# Nanobody mutations against a DUF3240 domain-containing protein

The target was a DUF3240 domain-containing protein from Fusobacteriales, possibly a single domain of it. The binding site was a mostly helical surface where acidic side chains bordered a hydrophobic patch.

Target sequence: MYFMFLKIIDIDYKDDIFLALESVEIDKASYVEGNNLDSILRDEMPIFKGFFKTEEDKSKKVILITALVKEKKQIDDFINILKEADIDIENDDIIRVVAWKVDYIFDKIEKS

Starting nanobody (VHH): EVQLVESGGGLVQAGGSLRLSCVASGITFTNRAKAWYRQPPGNERDWVATIIVDYTWYADSVKGRFTVSRDNAKNTLYLQMNSLEPEDTATYYCWDNKHKIWGQGTLVTVSS

Computed backbone of the complex, before any changes:
């Protein structure tokens, strides 16, 4: 059992990514919308940090997804489906995925 | 310049079959998500089927009767509709998720 943390950096791909997750049966997923702090830190105009004046300058959104995944293969298959869908995740800043093995799970349906 | 054009609609008796086509021009279809929707007369547009790569999903009302497929060499999305019912009467639209565009629609009328 793995805990997967997925960041959707380019939200124009959101719906394709959601469908790819469903296709590999990653079914214990939740998401939140957030802001991309990296775009603020990469900005060569540091005065904008103190003078952020317009709502239009806050256009860069991200989606953060957490999920429980039974097997690492499901994550590998998810990545491959995105590549097969002609989503250039290797060359473009579209997603970031980390996962780690889980030592403890509590689920109200699960019985020991 | 970029457009989707549906065809293959028409009048058919209940129990009959139709094959809809959606041809793209000004773009090349990829394996990214594409869908069929339908708008019954006087109602909102309802989802019918989705395809990404070779993975497909169907609305419960059409499952087992409709099949979505894609031929990228012909720049065409298909919807095979079998065992048609009067409730399938609608204007059918294709959607390309990559370009966020709709087709103009093709009318399907199913008579009893």
């Amino acid at each position: 059992m793995y805990f997967m943390f997925l960041k959707i950096i380019d939200i124009d791909y959101k719906d394709d990514i959601f469908l790819a997750l469903e296709s590999v049966e990653i079914d214990k997923a939740s998401y939140v919308e957030g802001n991309n702090l990296d775009s603020i830190l990469r900005d060569e105009m540091p005065i904008f940090k103190g003078f952020f004046k317009t709502e239009e300058d806050k256009s860069k959104k991200v989606i953060l997804i957490t999920a429980l995944v039974k097997e690492k293969k499901q994550i590998d298959d998810f990545i491959n489906i995105l590549k097969e869908a002609d989503i250039d995740i290797e060359n473009d800043d579209i997603i970031r995925v980390v996962a780690w093995k889980v030592d403890y799970i509590f689920d109200k349906i699960e019985k020991s | 310049e970029v457009q989707l054009v549906e065809s293959g609609g028409g009048l058919v008796q209940a129990g009959g079959s139709l094959r809809l086509s959606c041809v793209a021009s000004g773009i090349t279809f990829t394996n990214r998500a594409k869908a069929w929707y339908r708008q019954p007369p006087g109602n909102e547009r309802d989802w019918v089927a989705t395809i990404i790569v070779d993975y497909t999903w169907y609305a419960d009302s059409v499952k087992g009767r409709f099949t979505v497929s894609r031929d990228n060499a012909k720049n065409t999305l298909y919807l095979q509709m079998n065992s048609l019912e009067p409730e399938d009467t609608a204007t059918y639209y294709c959607w390309d998720n990559k370009h966020k565009i709709w087709g103009q629609g093709t009318l399907v009328t199913v008579s009893s």

Numbering runs sequentially along each chain, without an antibody scheme. All structures and binding changes here were computed, not measured.

The site comprised target Asp12, Tyr13, Asp15, Asp16, Leu19, Ala20, Glu22, Ser23, Ile81, Glu84 and Ala85 in helices, and Asp86 and Ile87 in a loop. Below, mutated residues belong to the binder, and their contact partners to the target. Each step was compared with the parent, the best design up to that point.

## Arg32 to Leu, Tyr55 to Phe

In CDR1, Arg32 formed a salt bridge with target Asp16, lay against Tyr13 and Ile87, and shared a backbone hydrogen bond with Ala85. In CDR2, Tyr55 rested on Ser23 and Ile81. In this variant, the predicted bond with the target was far weaker than in the parent. No reliable pose emerged. Leucine cannot form a salt bridge, a plausible cause, though the mutations were not separated.

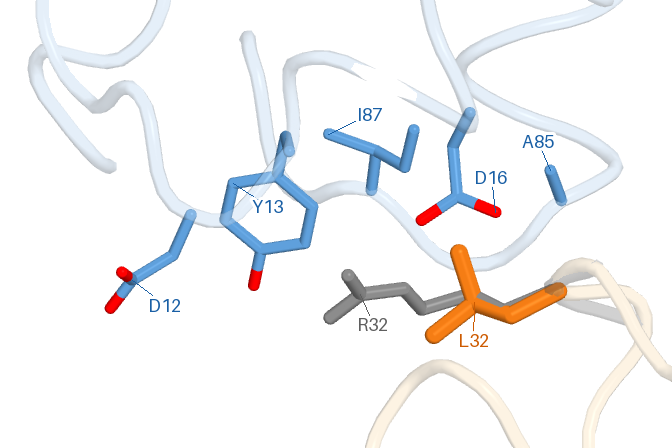
Arg32 to Leu near target Tyr13, Asp16 and Ile87, with the old side chain gray, the new one orange and target residues blue. Only one of the repeated predictions is pictured each time, with dashes for its possible hydrogen bonds; the text goes by what most predictions agree on, which may be fewer bonds.

## Val53 to Lys, Tyr55 to Thr

Val53 in CDR2 touched target Glu84 and Ala85, while Tyr55 covered Ser23 and Ile81. The pair gave a much worse predicted binder, whose placement was uncertain. Lysine may have fitted poorly despite the nearby acid, and threonine offered less surface to Ile81.

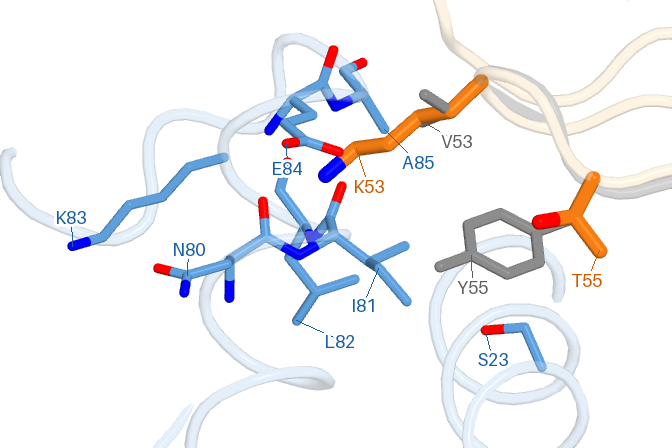
Val53 to Lys and Tyr55 to Thr, laid onto the parent's pose, near target Ser23, Ile81, Glu84 and Ala85.

## Ile52 to Val, Val53 to Phe

Ile52 in CDR2 sat against target Asp16, Leu19 and Ala85, with Val53 beside Glu84 and Ala85. With both mutations made, binding was expected to be far poorer. The model found no dependable arrangement. Both sites stayed hydrophobic, so shape was the likelier problem: a gap at 52, crowding at 53, or both.

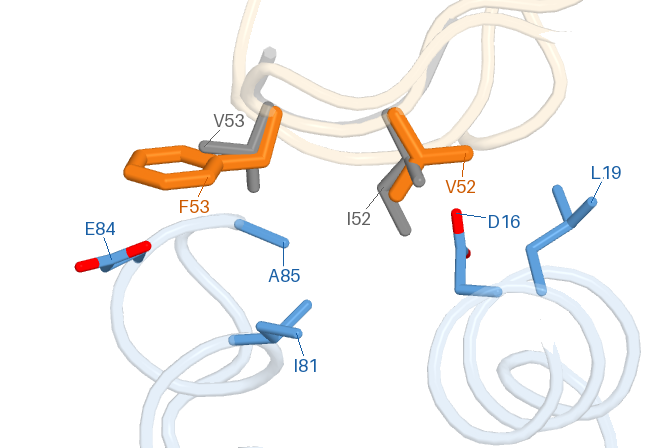
Ile52 to Val and Val53 to Phe, laid onto the parent's pose, near target Leu19, Glu84 and Ala85.

## Arg32 to Tyr, Ile52 to Val

Arg32 paired with target Asp16, which Ile52 also touched along with Leu19 and Ala85. The computed result was much weaker binding. The complex was too uncertain to assign contacts. Tyrosine lacks a charge to answer Asp16, and valine probably covered less of the hydrophobic patch.

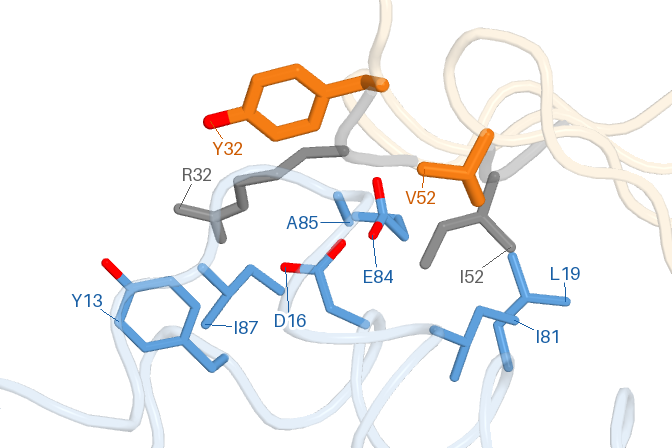
Arg32 to Tyr and Ile52 to Val near target Tyr13, Asp16, Leu19 and Ala85.

## Arg32 to Pro, Trp57 to Leu

Arg32 engaged target Asp16 by its side chain and Ala85 by its backbone, and Trp57 in CDR2 spanned Leu19, Glu22 and Ser23. Taking on both mutations brought a large predicted loss of binding, with no settled pose. Proline has neither a charge nor a backbone NH and may have distorted CDR1, while leucine lacks tryptophan's broad face.

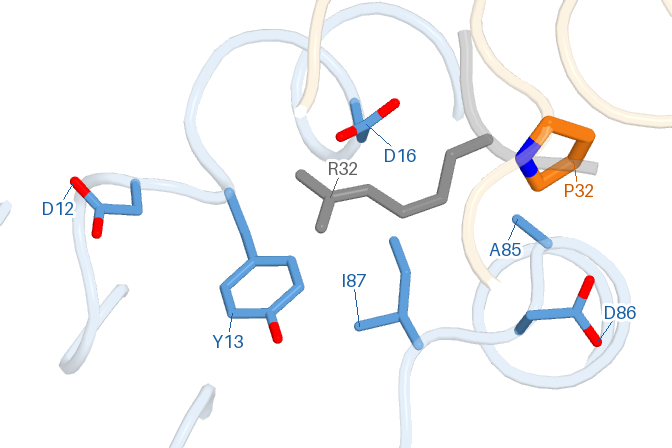
Arg32 to Pro, laid onto the parent's pose, near target Tyr13, Asp16 and Ala85.

## Asn31 to His, Ile52 to Lys

Asn31 in CDR1 touched target Glu84 and Ala85, hydrogen-bonding to the Glu84 backbone and, through its own backbone, to Asp86. Ile52 met Asp16, Leu19 and Ala85. In this variant, the modelled bond was far weaker than in the parent. Its position on the target was unresolved. Lysine's charge may have been costly to bury beside Leu19, and histidine's share was unknown.

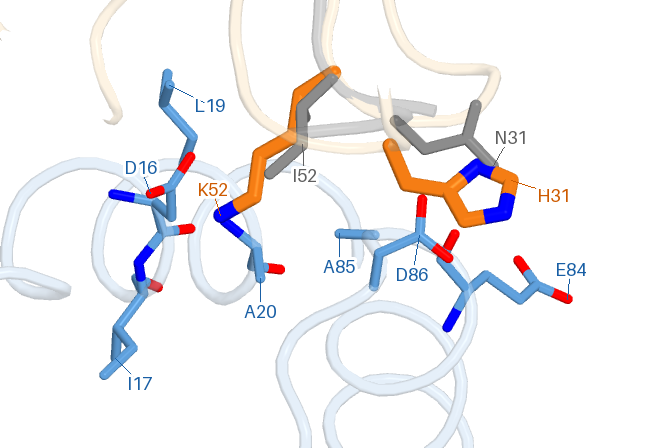
Asn31 to His and Ile52 to Lys, laid onto the parent's pose, near target Asp16, Leu19, Glu84 and Ala85.

## Asn31 to Arg, Ile52 to Phe

Asn31 made hydrogen bonds to target Glu84 and Asp86, and Ile52 lay among Asp16, Leu19 and Ala85. The pair gave a better predicted binder and became the parent. Phe52 kept isoleucine's contacts and also reached Ala20 and Ile81. Arg31 touched only Ala85, and the backbone bond from binder Arg32 to Ala85 disappeared. Fuller hydrophobic packing plausibly outweighed the lost hydrogen bonds, although neither mutation was tested alone.

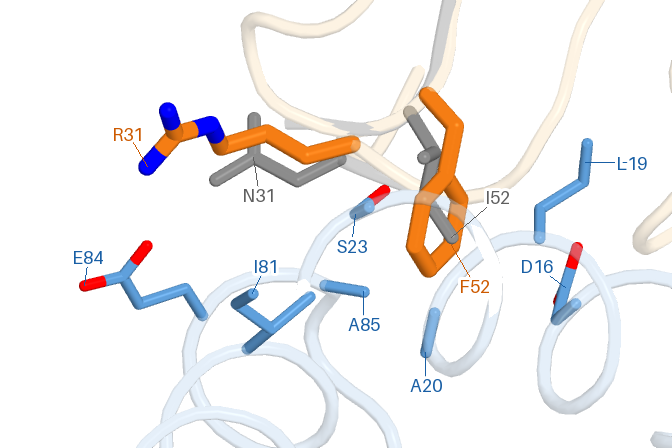
Asn31 to Arg and Ile52 to Phe near target Leu19, Ala20, Ile81 and Ala85.

## Arg31 to Leu, Arg32 to Lys

Arg31 touched target Ala85, while Arg32 contacted Tyr13 and Ile87 and formed the Asp16 salt bridge. With these mutations, binding was expected to be far poorer. No trustworthy pose was found. Lysine kept the charge at 32, so arginine's reach and flat guanidinium group may have mattered, as may the charge removed at 31.

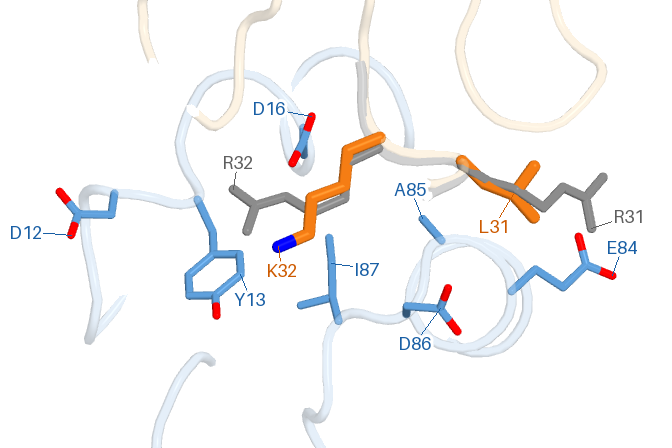
Arg31 to Leu and Arg32 to Lys near target Tyr13, Asp16, Ala85 and Ile87.

## Phe52 to Arg, Tyr55 to Arg

Phe52 lay among target Asp16, Leu19, Ala20, Ile81 and Ala85, and Tyr55 against Ser23 and Ile81. Much weaker binding was computed, and the binder could not be placed reliably. Although the site was acidic overall, this part was largely nonpolar and probably suited rings better than flexible, charged chains.

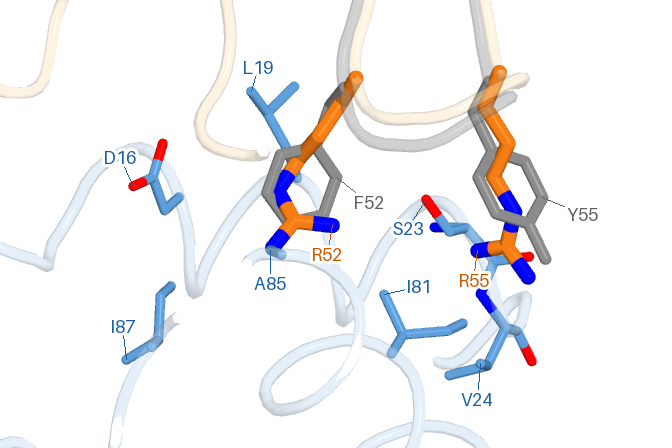
Phe52 to Arg and Tyr55 to Arg, laid onto the parent's pose, near target Leu19, Ser23 and Ile81.

## Phe52 to Tyr, Trp57 to Phe

Phe52 filled the patch around target Leu19, Ala20 and Ile81, while Trp57 touched Leu19 and Glu22. Adopting both mutations meant a large predicted loss of binding. Tyr52 kept the ring's contacts and hydrogen-bonded to the Asp16 backbone, and Phe57 touched Leu19, Glu22 and Ser23. However, binder Ala33 lost its backbone hydrogen bond to Asp16, Arg32 its packing against Asp16, and Thr30 its contact with Asp86. Accommodating the hydroxyl may have shifted CDR1.

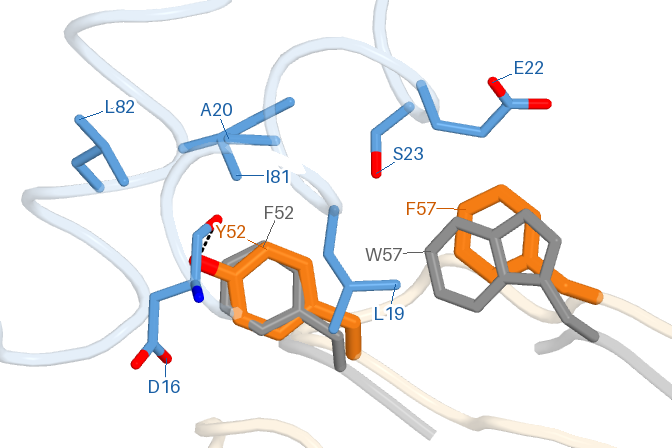
Phe52 to Tyr and Trp57 to Phe near target Asp16, Leu19, Glu22 and Ser23.

## Arg31 to Tyr, Tyr55 to Phe

Arg31 rested on target Ala85, and Tyr55 on Ser23 and Ile81. In this variant, the predicted bond was about as strong as in the parent, which was retained. Tyr31 kept the Ala85 contact and added a backbone hydrogen bond to Asp86, while Phe55 matched tyrosine's contacts. Neither the charge at 31 nor the hydroxyl at 55 appeared essential.

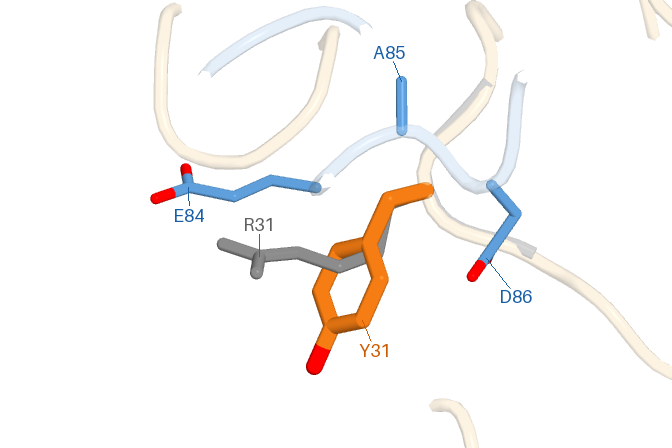
Arg31 to Tyr near target Glu84, Ala85 and Asp86.

## Arg32 to Lys, Val53 to Gly

Arg32 lay against target Tyr13 and Ile87 while pairing with Asp16, and Val53 touched Glu84 and Ala85. The pair gave a much worse predicted binder with no clear pose. Lysine again may have been a poor stand-in for arginine, while glycine removed a packing side chain and could have loosened CDR2.

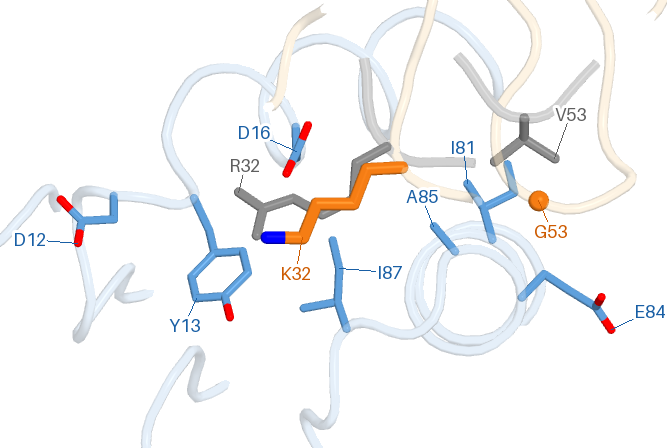
Arg32 to Lys and Val53 to Gly near target Tyr13, Asp16, Glu84 and Ala85.

## Ala33 to Gln, Asn97 to Tyr

The Ala33 backbone in CDR1 and Asn97 in CDR3 both hydrogen-bonded to target Asp16. With both replaced, binding was expected to be far poorer. Gln33 kept the backbone bond and touched Leu19, which binder Thr50 no longer reached. Tyr97 lay against Asp15 and hydrogen-bonded to it instead of Asp16. The larger side chains probably disturbed the close fit around Asp16 and Leu19.

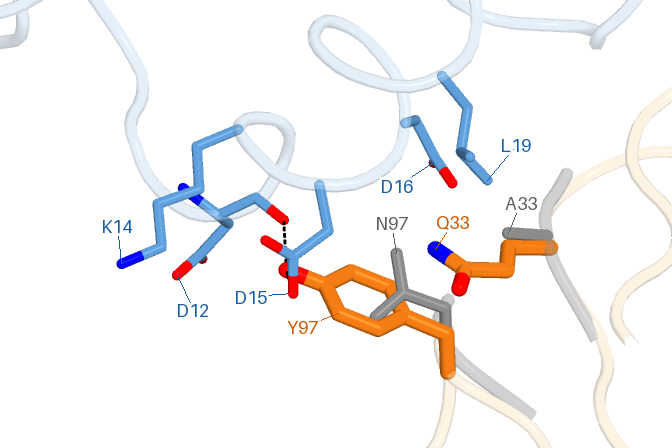
Ala33 to Gln and Asn97 to Tyr near target Asp15, Asp16 and Leu19.

## Arg32 to Met, Phe52 to Ala

Arg32 supplied the salt bridge to target Asp16, and Phe52 covered the neighboring hydrophobic patch. The computation gave much weaker binding and no credible placement. Methionine is long but uncharged, and alanine is too short to span Leu19 and Ile81, so both polar and nonpolar anchoring probably suffered.

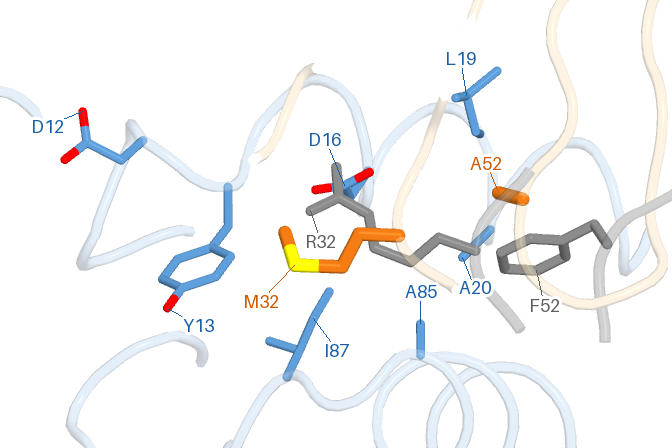
Arg32 to Met and Phe52 to Ala near target Tyr13, Asp16, Leu19 and Ala20.

## Arg31 to Asn, Phe52 to Asp

Arg31 touched target Ala85, and Phe52 reached from Asp16 across to Ile81. Making both changes led to a large predicted loss of binding, and the pose became uncertain. Asparagine had been compatible with the starting interface, so suspicion fell on Asp52, a short acid on a nonpolar patch beside the negative Asp16.

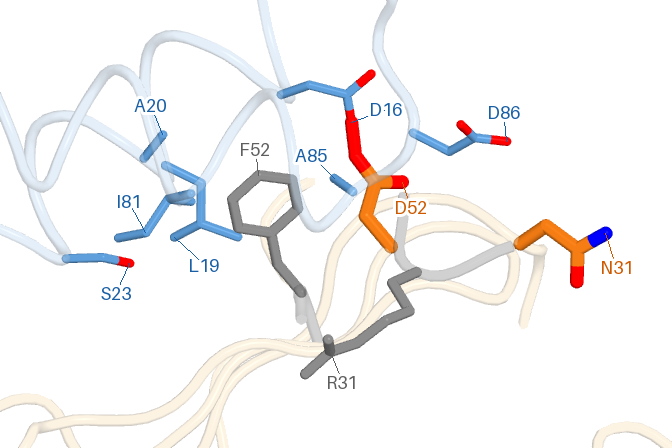
Arg31 to Asn and Phe52 to Asp near target Asp16, Leu19, Ile81 and Ala85.

## Lys34 to Ser, Tyr55 to Phe

Lys34 in CDR1 had no consistent target contact, and Tyr55 lay against Ser23 and Ile81. In this variant, the modelled bond was stronger than in the parent, and both mutations were carried forward. Ser34 made no lasting contact either, Phe55 kept tyrosine's partners, and binder Arg31 gained a hydrogen bond to the Glu84 backbone. Since Phe55 had brought no gain alongside Tyr31, Ser34 may have helped indirectly by settling CDR1, but the contacts did not establish this.

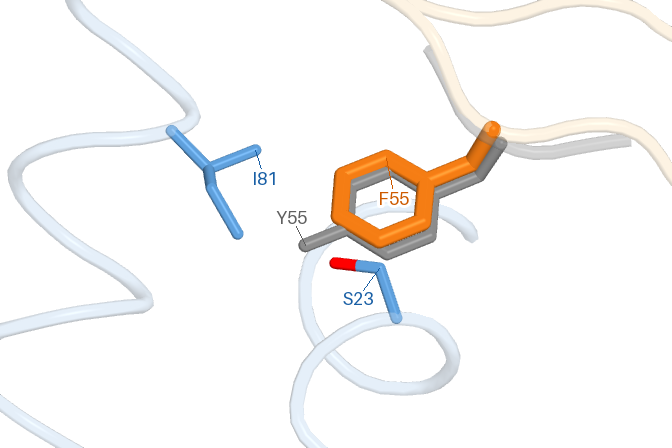
Tyr55 to Phe near target Ser23 and Ile81.

## Ala33 to Gly, Trp57 to Phe

Ala33 bonded to target Asp16 through its backbone, and Trp57 covered Leu19, Glu22 and Ser23. The pair gave essentially no change in predicted binding, so the parent stayed. Gly33 and Phe57 preserved those contacts, and binder Asn97 now also nestled against Asp16. A backbone bond needs no side chain, and a smaller ring apparently sufficed at 57. This pointed toward Tyr52 as the cause of the earlier loss with Phe57.

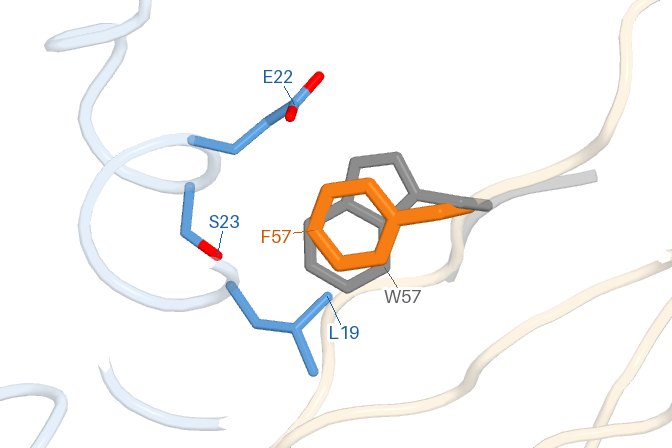
Trp57 to Phe near target Leu19, Glu22 and Ser23.

## Phe52 to Glu, Phe55 to Leu

Phe52 contacted target Asp16, Leu19, Ala20, Ile81 and Ala85, and Phe55 contacted Ser23 and Ile81. With these mutations, binding was expected to be poorer. Glu52 put a negative charge near Asp16 and no longer reached Ala20 or Ile81, while Leu55 only grazed its partners. Binder Thr50 lost Leu19, and Trp57 traded packing against Glu22 and Ser23 for a hydrogen bond to Glu22. Binder Lys100 gained a salt bridge with Asp12, and Arg31 touched Asp86, but these gains apparently could not offset repulsion and thinner packing.

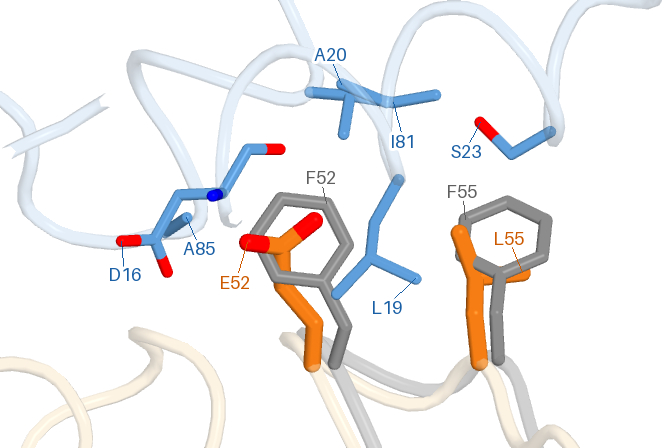
Phe52 to Glu and Phe55 to Leu near target Asp16, Leu19, Ser23 and Ile81.

## The final design and what the target favored

The best design combined Asn31 to Arg, Lys34 to Ser, Ile52 to Phe and Tyr55 to Phe. It was predicted to bind far better than the start, with a confidently modelled interface.

Final sequence: EVQLVESGGGLVQAGGSLRLSCVASGITFTRRASAWYRQPPGNERDWVATIFVDFTWYADSVKGRFTVSRDNAKNTLYLQMNSLEPEDTATYYCWDNKHKIWGQGTLVTVSS

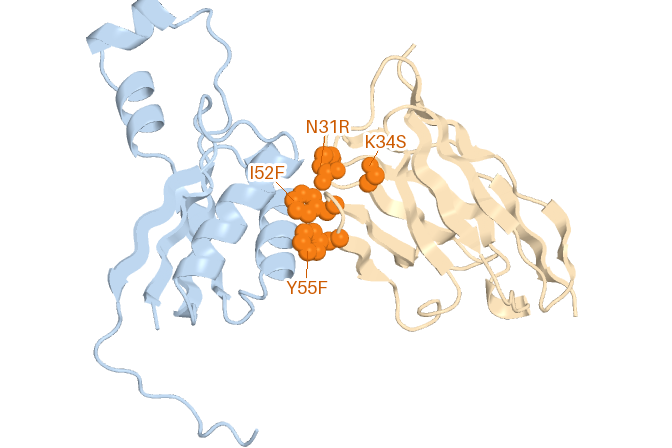
The final complex, with the target pale blue, the binder pale orange and side chains differing from the start as orange spheres.

The predictions favored a polar network around target Asp16: a salt bridge from binder Arg32 and hydrogen bonds from Asn97 and the backbone of a small residue at 33. Arg32 also hydrogen-bonded to the Asp12 and Ala85 backbones in the final model, and every variant replacing it fared far worse, even with lysine. Position 31 accepted asparagine, arginine or tyrosine beside target Glu84 to Asp86. Serine at 34 accompanied a gain without steadily touching the target.

Over target Leu19, Ala20, Ser23 and Ile81, the predictions favored aromatic cover: phenylalanine at 52, phenylalanine or tyrosine at 55, and tryptophan or phenylalanine at 57, with valine kept at 53. Because mutations came in pairs, individual preferences remained inferences. The changes to avoid appeared to be replacing Arg32 or Val53, putting a charge, a hydroxyl or a small side chain at 52, removing the ring at 55, and enlarging 33 and 97 together.